# Interface mutations in a nanobody designed against a toxin

Target toxin, possibly a single domain of it: MNDYEKLVSSIQKDVTVLEIDLYNQTGCYGLYRNGKIYIEKTLSTRQKKNILAEEYGHYQTSVGTILNQNCTENRKQELKARNVALEQLVTLDDLIRCSEAGLSNHYSCAEFLEIDVETLKNVITYYRQKYGATYLYKGRIFEFRDYSVMVLNTGLT

Starting nanobody: EVQLVESGGGVVQPGGSLRLSCAASGFTGRPAVMYWYRQAAGIERELIASIYIRGTTDYVDSVKGRFTISRDNSENTMYLQMNSLRAEDTGLYYCAAYIYLGGRPLSDYWGQGTLVTVSS

The two are predicted to dock like this:
């Protein structure tokens, strides 16, 4: 088993790794999205190993998982636009309003915000990747878990 | 089914203007974002303008100040006003949208493109 195959075996215990025709479709040689790592299938084993290590590092740190060095500038701009779209679809202020309305679960909050539950979960996952597990905003502490968020009022304005 | 249909492409001299339209249908509600892309021959496609659900816009530097993206909310139609056109703006222009459909995650949908040729 070569070094790349050893790395894949280790990582696949934790996160799915797929080798696909990624570059022609996305402009990226590597990408982490929706809980999966994608690698361009035509790369050399050394290139795949280096890219996989970088993408797994982004996965582990929750930093730059949407924007990375393995994508063209065009693809980085596309990913940035999707992130802005998610932030405008569900703002932190929207999550505060859900909390203030006493909505304690994904289904009731999603209904209040007029989006589906899976979309809300994706946005919460995005905010966790952007801000980490805990973030202070407008006197509230946001605790972001994998697919849920708690909003605690600190009494600060 | 979701459909995006571009129109308004054509041949224009440098310095001229064109207005592209993108009619979106086959869904209810508003897209999270709608985009314009362009693709010149032999080059990967480039995102050039975005309009988000709350009405803010974003542009790539090469078109900023010359192109304006806008949307008619009542008809789900997006526009790209292209002014001061240059030869390097020649290409196939695609409309795309990032749309939430009930019971499915957010997904991208693409039009077929409209050709813009800028030549003297």
């Amino acid at each position: 088993m070569n070094d790349y195959e050893k790395l894949v075996s280790s990582i696949q215990k934790d996160v799915t790794v797929l080798e696909i025709d990624l570059y022609n479709q996305t402009g990226c040689y590597g990408l982490y999205r929706n809980g999966k790592i994608y690698i361009e299938k035509t790369l050399s084993t050394r290139q795949k190993k280096n890219i996989l290590a970088e993408e797994y590092g982004h996965y582990q740190t929750s930093v730059g998982t949407i924007l990375n060095q393995n994508c063209t500038e065009n693809r980085k701009q596309e990913l940035k636009a999707r992130n802005v779209a998610l932030e405008q679809l569900v703002t932190l202020d929207d999550l505060i309003r859900c909390s203030e309305a006493g909505l304690s679960n994904h289904y009731s909050c999603a209904e209040f915000l007029e989006i589906d539950v899976e979309t809300l979960k994706n946005v919460i996952t995005y905010y966790r990747q952007k801000y980490g597990a805990t973030y202070l905003y407008k006197g509230r502490i946001f605790e972001f878990r994998d697919y849920s968020v708690m909003v605690l009022n600190t009494g600060l304005t | 089914e979701v459909q995006l249909v571009e129109s308004g492409g054509g041949v224009v001299q440098p310095g001229g203007s064109l207005r592209l339209s993108c009619a979106a249908s086959g869904f209810t509600g508003r897209p999270a974002v709608m985009y314009w892309y362009r693709q010149a021959a032999g080059i990967e496609r480039e995102l050039i303008a975005s309009i988000y659900i709350r009405g803010t816009t974003d542009y790539v530097d090469s078109v900023k100040g010359r192109f304006t993206i806008s949307r008619d909310n009542s008809e789900n139609t997006m526009y790209l006003q292209m002014n001061s056109l240059r030869a390097e703006d020649t290409g196939l222009y695609y409309c795309a949208a990032y749309i939430y459909l009930g019971g499915r995650p957010l997904s991208d949908y693409w039009g077929q493109g409209t050709l813009v040729t800028v030549s003297s």

The site is largely helical. The nanobody's framework meets target Glu78, CDR1 touches Ala85, and CDR2 covers the stretch from Ala81 to Leu89 and reaches Asp94. CDR3 lies against target Arg82, Ile115, Asp116 and Thr119. Numbering is sequential along each chain and follows no antibody scheme.

All structures and binding effects are computed, and none has been tested experimentally. Each candidate is made from the best design so far, the incumbent, and compared with it.

## 1. Leucine 106 to isoleucine

Changing leucine 106 to isoleucine reduces predicted binding. In CDR3, Leu106 rests against target Thr119, whereas the mutant cannot be placed reliably. The two side chains are equal in size, so branching nearer the backbone may be the difficulty.

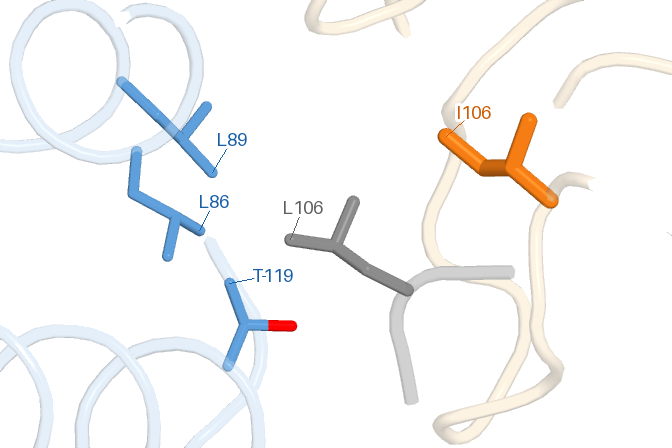
Leucine 106 (gray) to isoleucine (orange), overlaid on the earlier pose, with target Leu86, Leu89 and Thr119 in blue. In every panel, a dashed line is a polar contact in that particular model; only those that persist from model to model count as bonds in the text.

## 2. Isoleucine 53 to glutamate, glycine 103 to alanine

Together, isoleucine 53 to glutamate and glycine 103 to alanine are expected to hurt. Ile53 in CDR2 contacts target Gln88 and Leu89, while Gly103 in CDR3 only grazes Asp116. The new complex is uncertain. A carboxylate beside a leucine is plausibly costly, but the mutations' effects cannot be separated.

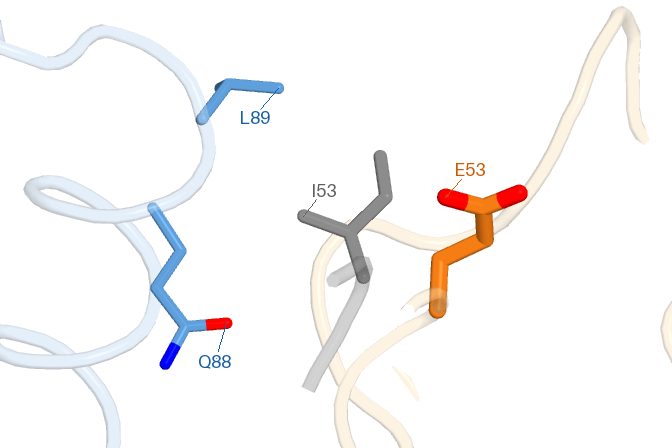
Isoleucine 53 to glutamate, overlaid on the earlier pose, with target Gln88 and Leu89.

## 3. Tyrosine 52 to tryptophan

With tyrosine 52 changed to tryptophan, the nanobody is less likely to bind, by the model. This CDR2 tyrosine lies across target Ala81, Val84, Ala85 and Gln88. No dependable arrangement emerges for tryptophan, whose larger ring system may fit this helical face poorly.

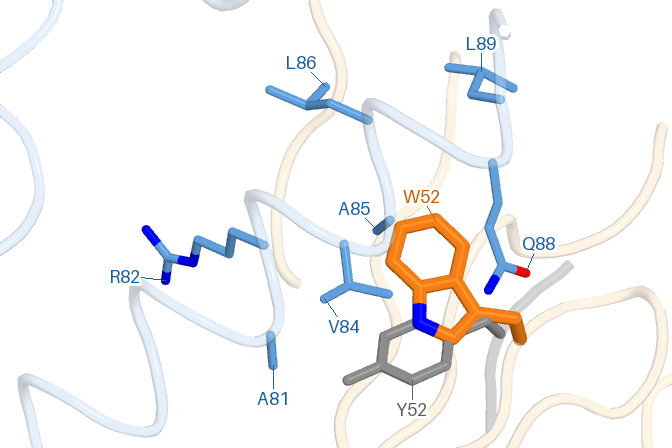
Tyrosine 52 to tryptophan, overlaid on the earlier pose, with target Ala81, Val84, Ala85 and Gln88.

## 4. Tyrosine 98 to glycine

Predicted binding falls when tyrosine 98 becomes glycine. In CDR3, Tyr98 leans on target Arg82, a common pairing of an aromatic ring with arginine. Glycine removes that surface and may loosen the loop, although its own contacts cannot be assigned.

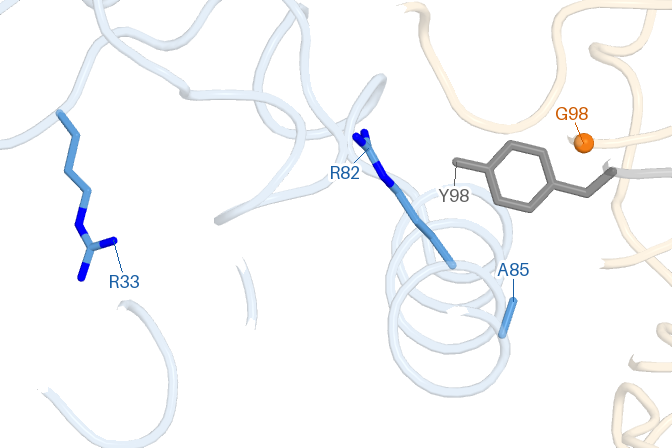
Tyrosine 98 to glycine, with target Arg33, Arg82 and Ala85.

## 5. Aspartate 108 to tyrosine

Mutating aspartate 108 to tyrosine is expected to hurt. Asp108 of CDR3 forms a salt bridge with target Arg82, which neutral tyrosine cannot supply. The mutant's placement is unresolved, but the lost charge pair is a likely cause.

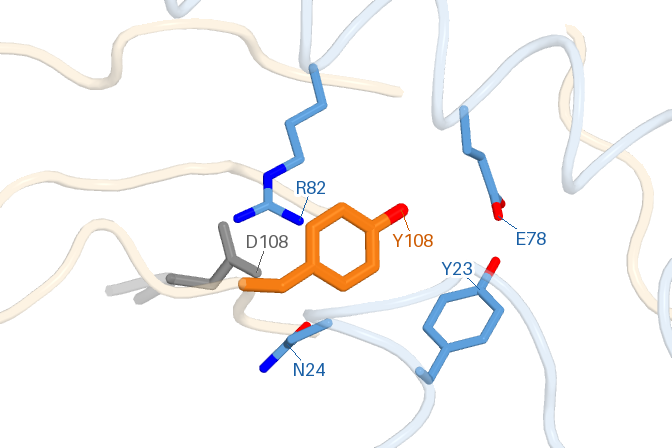
Aspartate 108 to tyrosine, with target Tyr23, Asn24, Glu78 and Arg82.

## 6. Tyrosine 100 to phenylalanine

Tyrosine 100 to phenylalanine lowers predicted binding, so the starting design remains the incumbent. Tyr100 in CDR3 sits against target Ile115 and Asp116, while the mutant finds no clear binding orientation. Only a hydroxyl is removed, suggesting that a polar group is useful here.

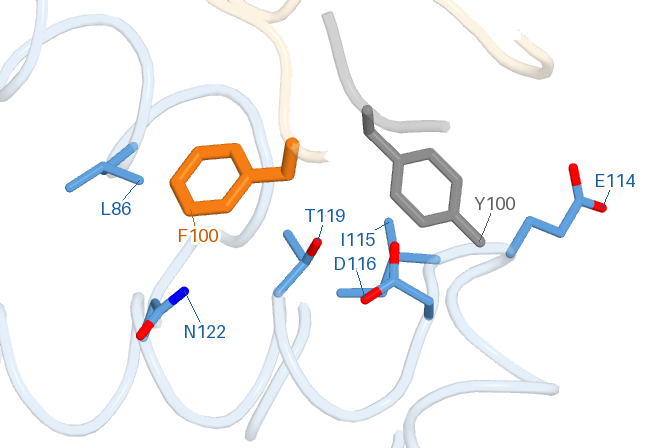
Tyrosine 100 to phenylalanine, with target residues including Ile115, Asp116 and Thr119.

## 7. Valine 33 to alanine, threonine 56 to serine

Valine 33 to alanine with threonine 56 to serine improves predicted binding, and both are carried forward. In CDR1, Val33 presses on target Ala85, whereas Ala33 scarcely reaches it, and binder Tyr98 now contacts that alanine. In CDR2, Ser56 keeps threonine's hydrogen bond to target Gln88. The smaller residue 33 may make room for Tyr98, though neither mutation is tested alone.

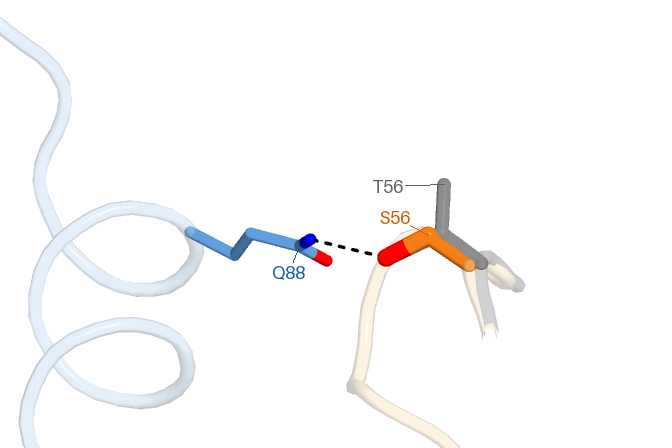
Threonine 56 to serine beside target Gln88, with the old binder overlaid on the new pose.

## 8. Tyrosine 52 to histidine, arginine 104 to threonine

Combining tyrosine 52 to histidine with arginine 104 to threonine greatly reduces predicted binding. Binder Tyr52 covers the helix around target Val84 and Ala85, while Arg104 in CDR3 merely brushes Asp116. The candidate yields no trustworthy complex. A smaller, more polar ring may cover this nonpolar patch poorly, but losing arginine's charge could also contribute.

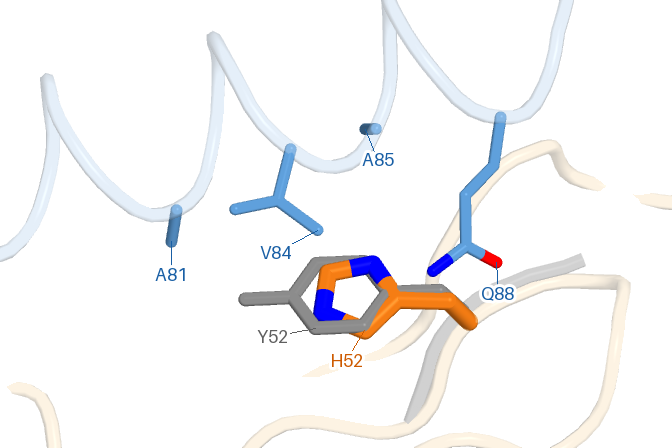
Tyrosine 52 to histidine, overlaid on the earlier pose, with target Ala81, Val84, Ala85 and Gln88.

## 9. Tyrosine 100 to aspartate

Tyrosine 100 to aspartate is expected to help, and this candidate becomes the incumbent. Before the mutation, Tyr100 contacts target Ile115 and Asp116 and, by this stage, hydrogen-bonds to the Asp116 backbone. Aspartate retains these interactions and adds a hydrogen bond to target Thr119. The nanobody also shifts, bringing its Ala32 against target Leu89. A compact hydrogen-bond acceptor appears to suit this site better than a ring.

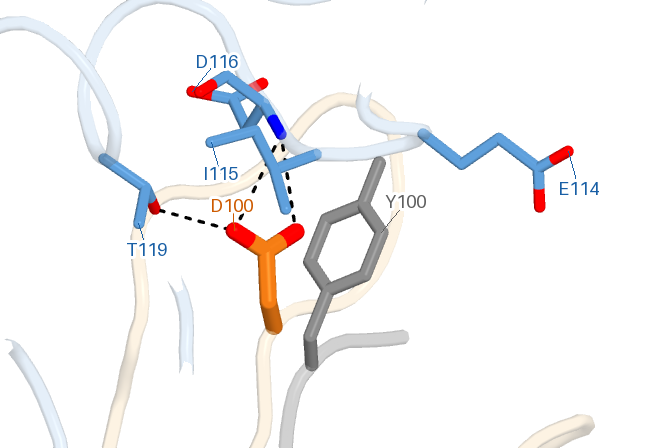
Tyrosine 100 to aspartate, with target Glu114, Ile115, Asp116 and Thr119.

## 10. Alanine 32 to isoleucine, aspartate 100 to tyrosine

Alanine 32 to isoleucine plus aspartate 100 to tyrosine makes binding much less likely, by the model. The incumbent sets Ala32 of CDR1 against target Leu89 and bonds Asp100 to target Thr119; the mutant's contacts are indeterminate. Restoring tyrosine presumably gives up that bond, and isoleucine may crowd Leu89, but their shares of the loss are unknown.

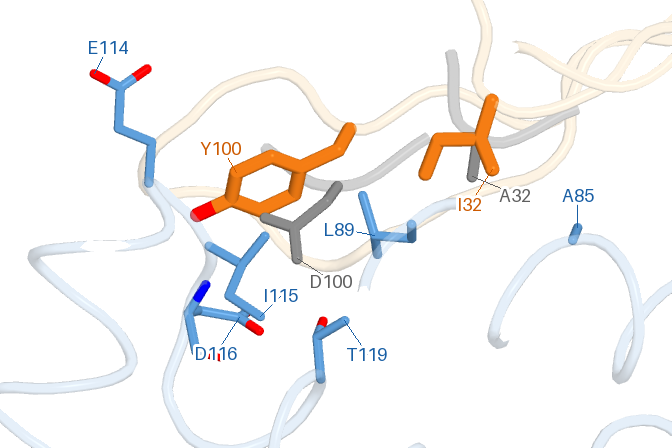
Alanine 32 to isoleucine and aspartate 100 to tyrosine, with target residues including Leu89, Asp116 and Thr119.

## 11. Proline 31 to isoleucine

Predicted binding improves when proline 31 becomes isoleucine, and the mutation is retained. Neither residue makes a consistent target contact from this CDR1 position. The pose moves, however, so that neighboring Arg30 meets target Leu89 and Glu114 and hydrogen-bonds to the Leu113 backbone, while binder Tyr52 leaves target Ala81. The benefit seems indirect, perhaps because removing proline's backbone constraint lets the loop resettle.

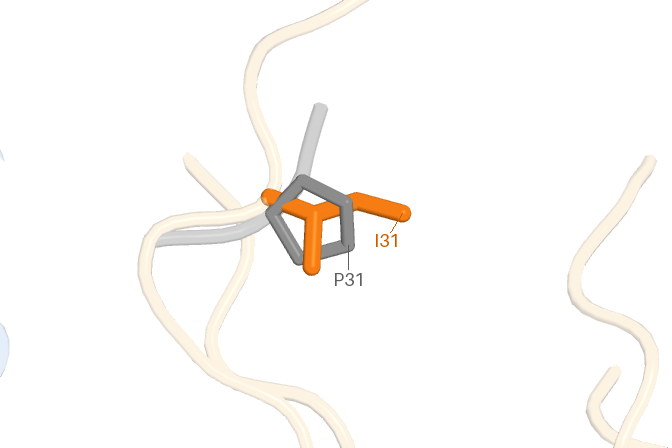
Proline 31 to isoleucine, with the old binder overlaid on the new pose and no target residue near enough to draw.

## 12. Tyrosine 98 to glutamine, leucine 106 to glutamine

Changing both tyrosine 98 and leucine 106 to glutamine sharply reduces predicted binding. Gln98 keeps contact with target Arg82 but loses Ala85. The incumbent's Leu106 nestles against target Leu86, Leu89 and Thr119, bonding to the last through its own backbone, whereas Gln106 makes no lasting contact.

In the shifted pose, binder Tyr52 regains target Ala81, but binder Arg30 leaves target Leu89. Hydrogen bonds from binder Tyr35 to the target Ala81 backbone and from binder Glu44 to target Thr72 also disappear. Lost nonpolar packing at either mutated position could underlie the decline.

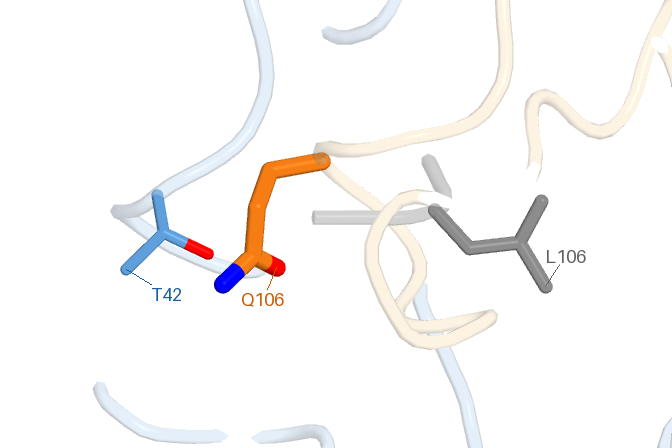
Leucine 106 to glutamine, with target Thr42 and the old binder overlaid on the new pose.

## 13. Isoleucine 53 to glycine

Isoleucine 53 to glycine is expected to hurt substantially. Ile53 lies against target Gln88 and Leu89, but glycine only skims Gln88, and adjacent binder Arg54 loses the hydrogen bond from its backbone to Gln88. Isoleucine therefore seems both to supply hydrophobic surface and to position CDR2.

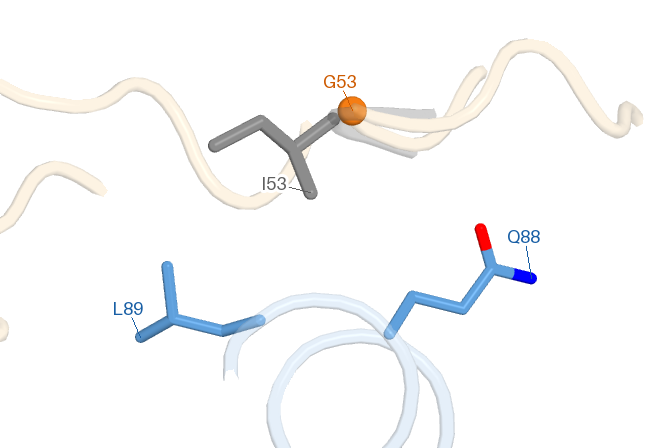
Isoleucine 53 to glycine, with target Gln88 and Leu89.

## 14. Alanine 33 to phenylalanine, glycine 103 to asparagine

By the model, a candidate with alanine 33 to phenylalanine and glycine 103 to asparagine is far less likely to bind. Where Ala33 hardly meets target Ala85, Phe33 contacts Ala81, Arg82 and Ala85. However, binder Tyr35 loses its packing and hydrogen bond with target Ala81, and binder Tyr37 no longer rests on target Glu78. Residue 103 stays marginal to target Asp116. The ring may displace more useful contacts, although an effect of asparagine cannot be excluded.

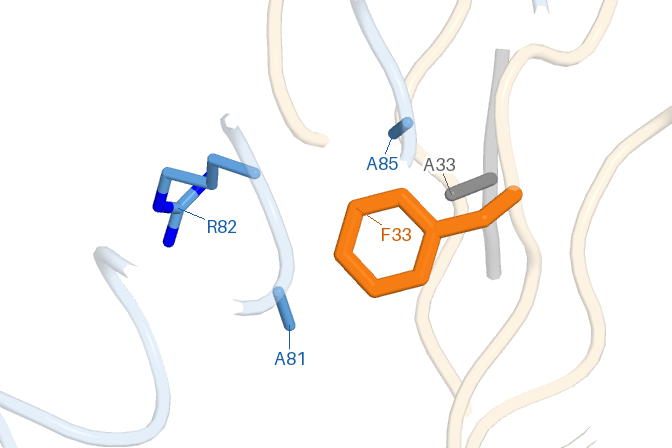
Alanine 33 to phenylalanine, with target Ala81, Arg82 and Ala85.

## 15. Tyrosine 98 to lysine, glycine 103 to aspartate

Tyrosine 98 to lysine with glycine 103 to aspartate reduces predicted binding, and the incumbent stands. Lys98 contacts target Arg82 but loses Ala85, while Asp103, like glycine, only grazes target Asp116. Binder Asp108 loses its salt bridge to Arg82, and binder Glu44 its hydrogen bond to target Asn74.

New contacts, including a salt bridge between binder Asp58 and target Lys80, apparently do not compensate. A positive charge beside Arg82 may be unfavorable, but lysine's effect is not isolated.

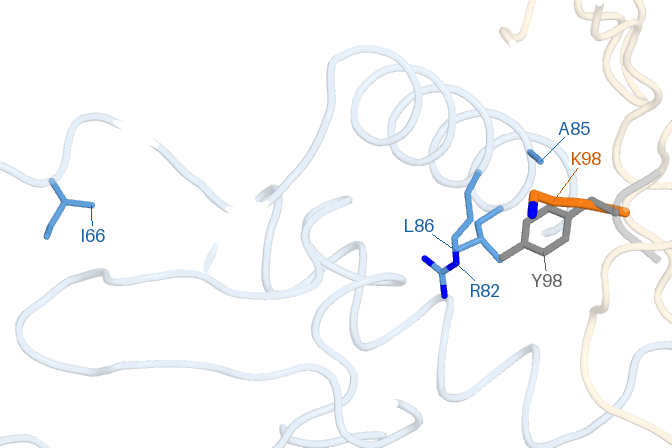
Tyrosine 98 to lysine, with target Ile66, Arg82, Ala85 and Leu86.

## Best design and the target's preferences

The best design overall is candidate 11: EVQLVESGGGVVQPGGSLRLSCAASGFTGRIAAMYWYRQAAGIERELIASIYIRGSTDYVDSVKGRFTISRDNSENTMYLQMNSLRAEDTGLYYCAAYIDLGGRPLSDYWGQGTLVTVSS

It differs from the start at Ile31, Ala33, Ser56 and Asp100. Its predicted binding is greatly improved, and its interface is modeled with moderate confidence.

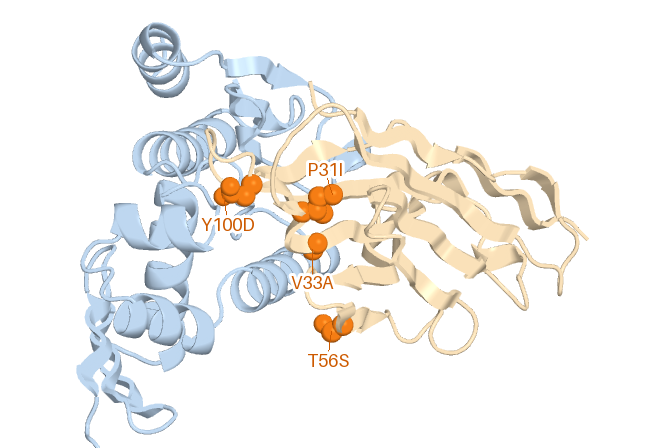
The final complex, with the target pale blue, the binder pale orange and side chains that differ from the start as orange spheres.

The predictions favor close coverage of the target helix from Ala81 to Leu89, using binder tyrosines at 52 and 98, isoleucine at 53 and leucine at 106. Polar contacts surround this core: binder Asp108 pairs with target Arg82, Asp100 hydrogen-bonds to target Thr119 and the Asp116 backbone, and Arg54 and Ser56 engage target Gln88.

In CDR1, the model prefers isoleucine to proline at 31. Small residues at 32 and 33 also appear suitable, though that evidence comes from paired mutations. The changes to avoid, on these predictions, are stripping or reshaping the core side chains, making them more polar or charged, removing the acid opposite Arg82, and adding bulk that costs neighboring residues their contacts.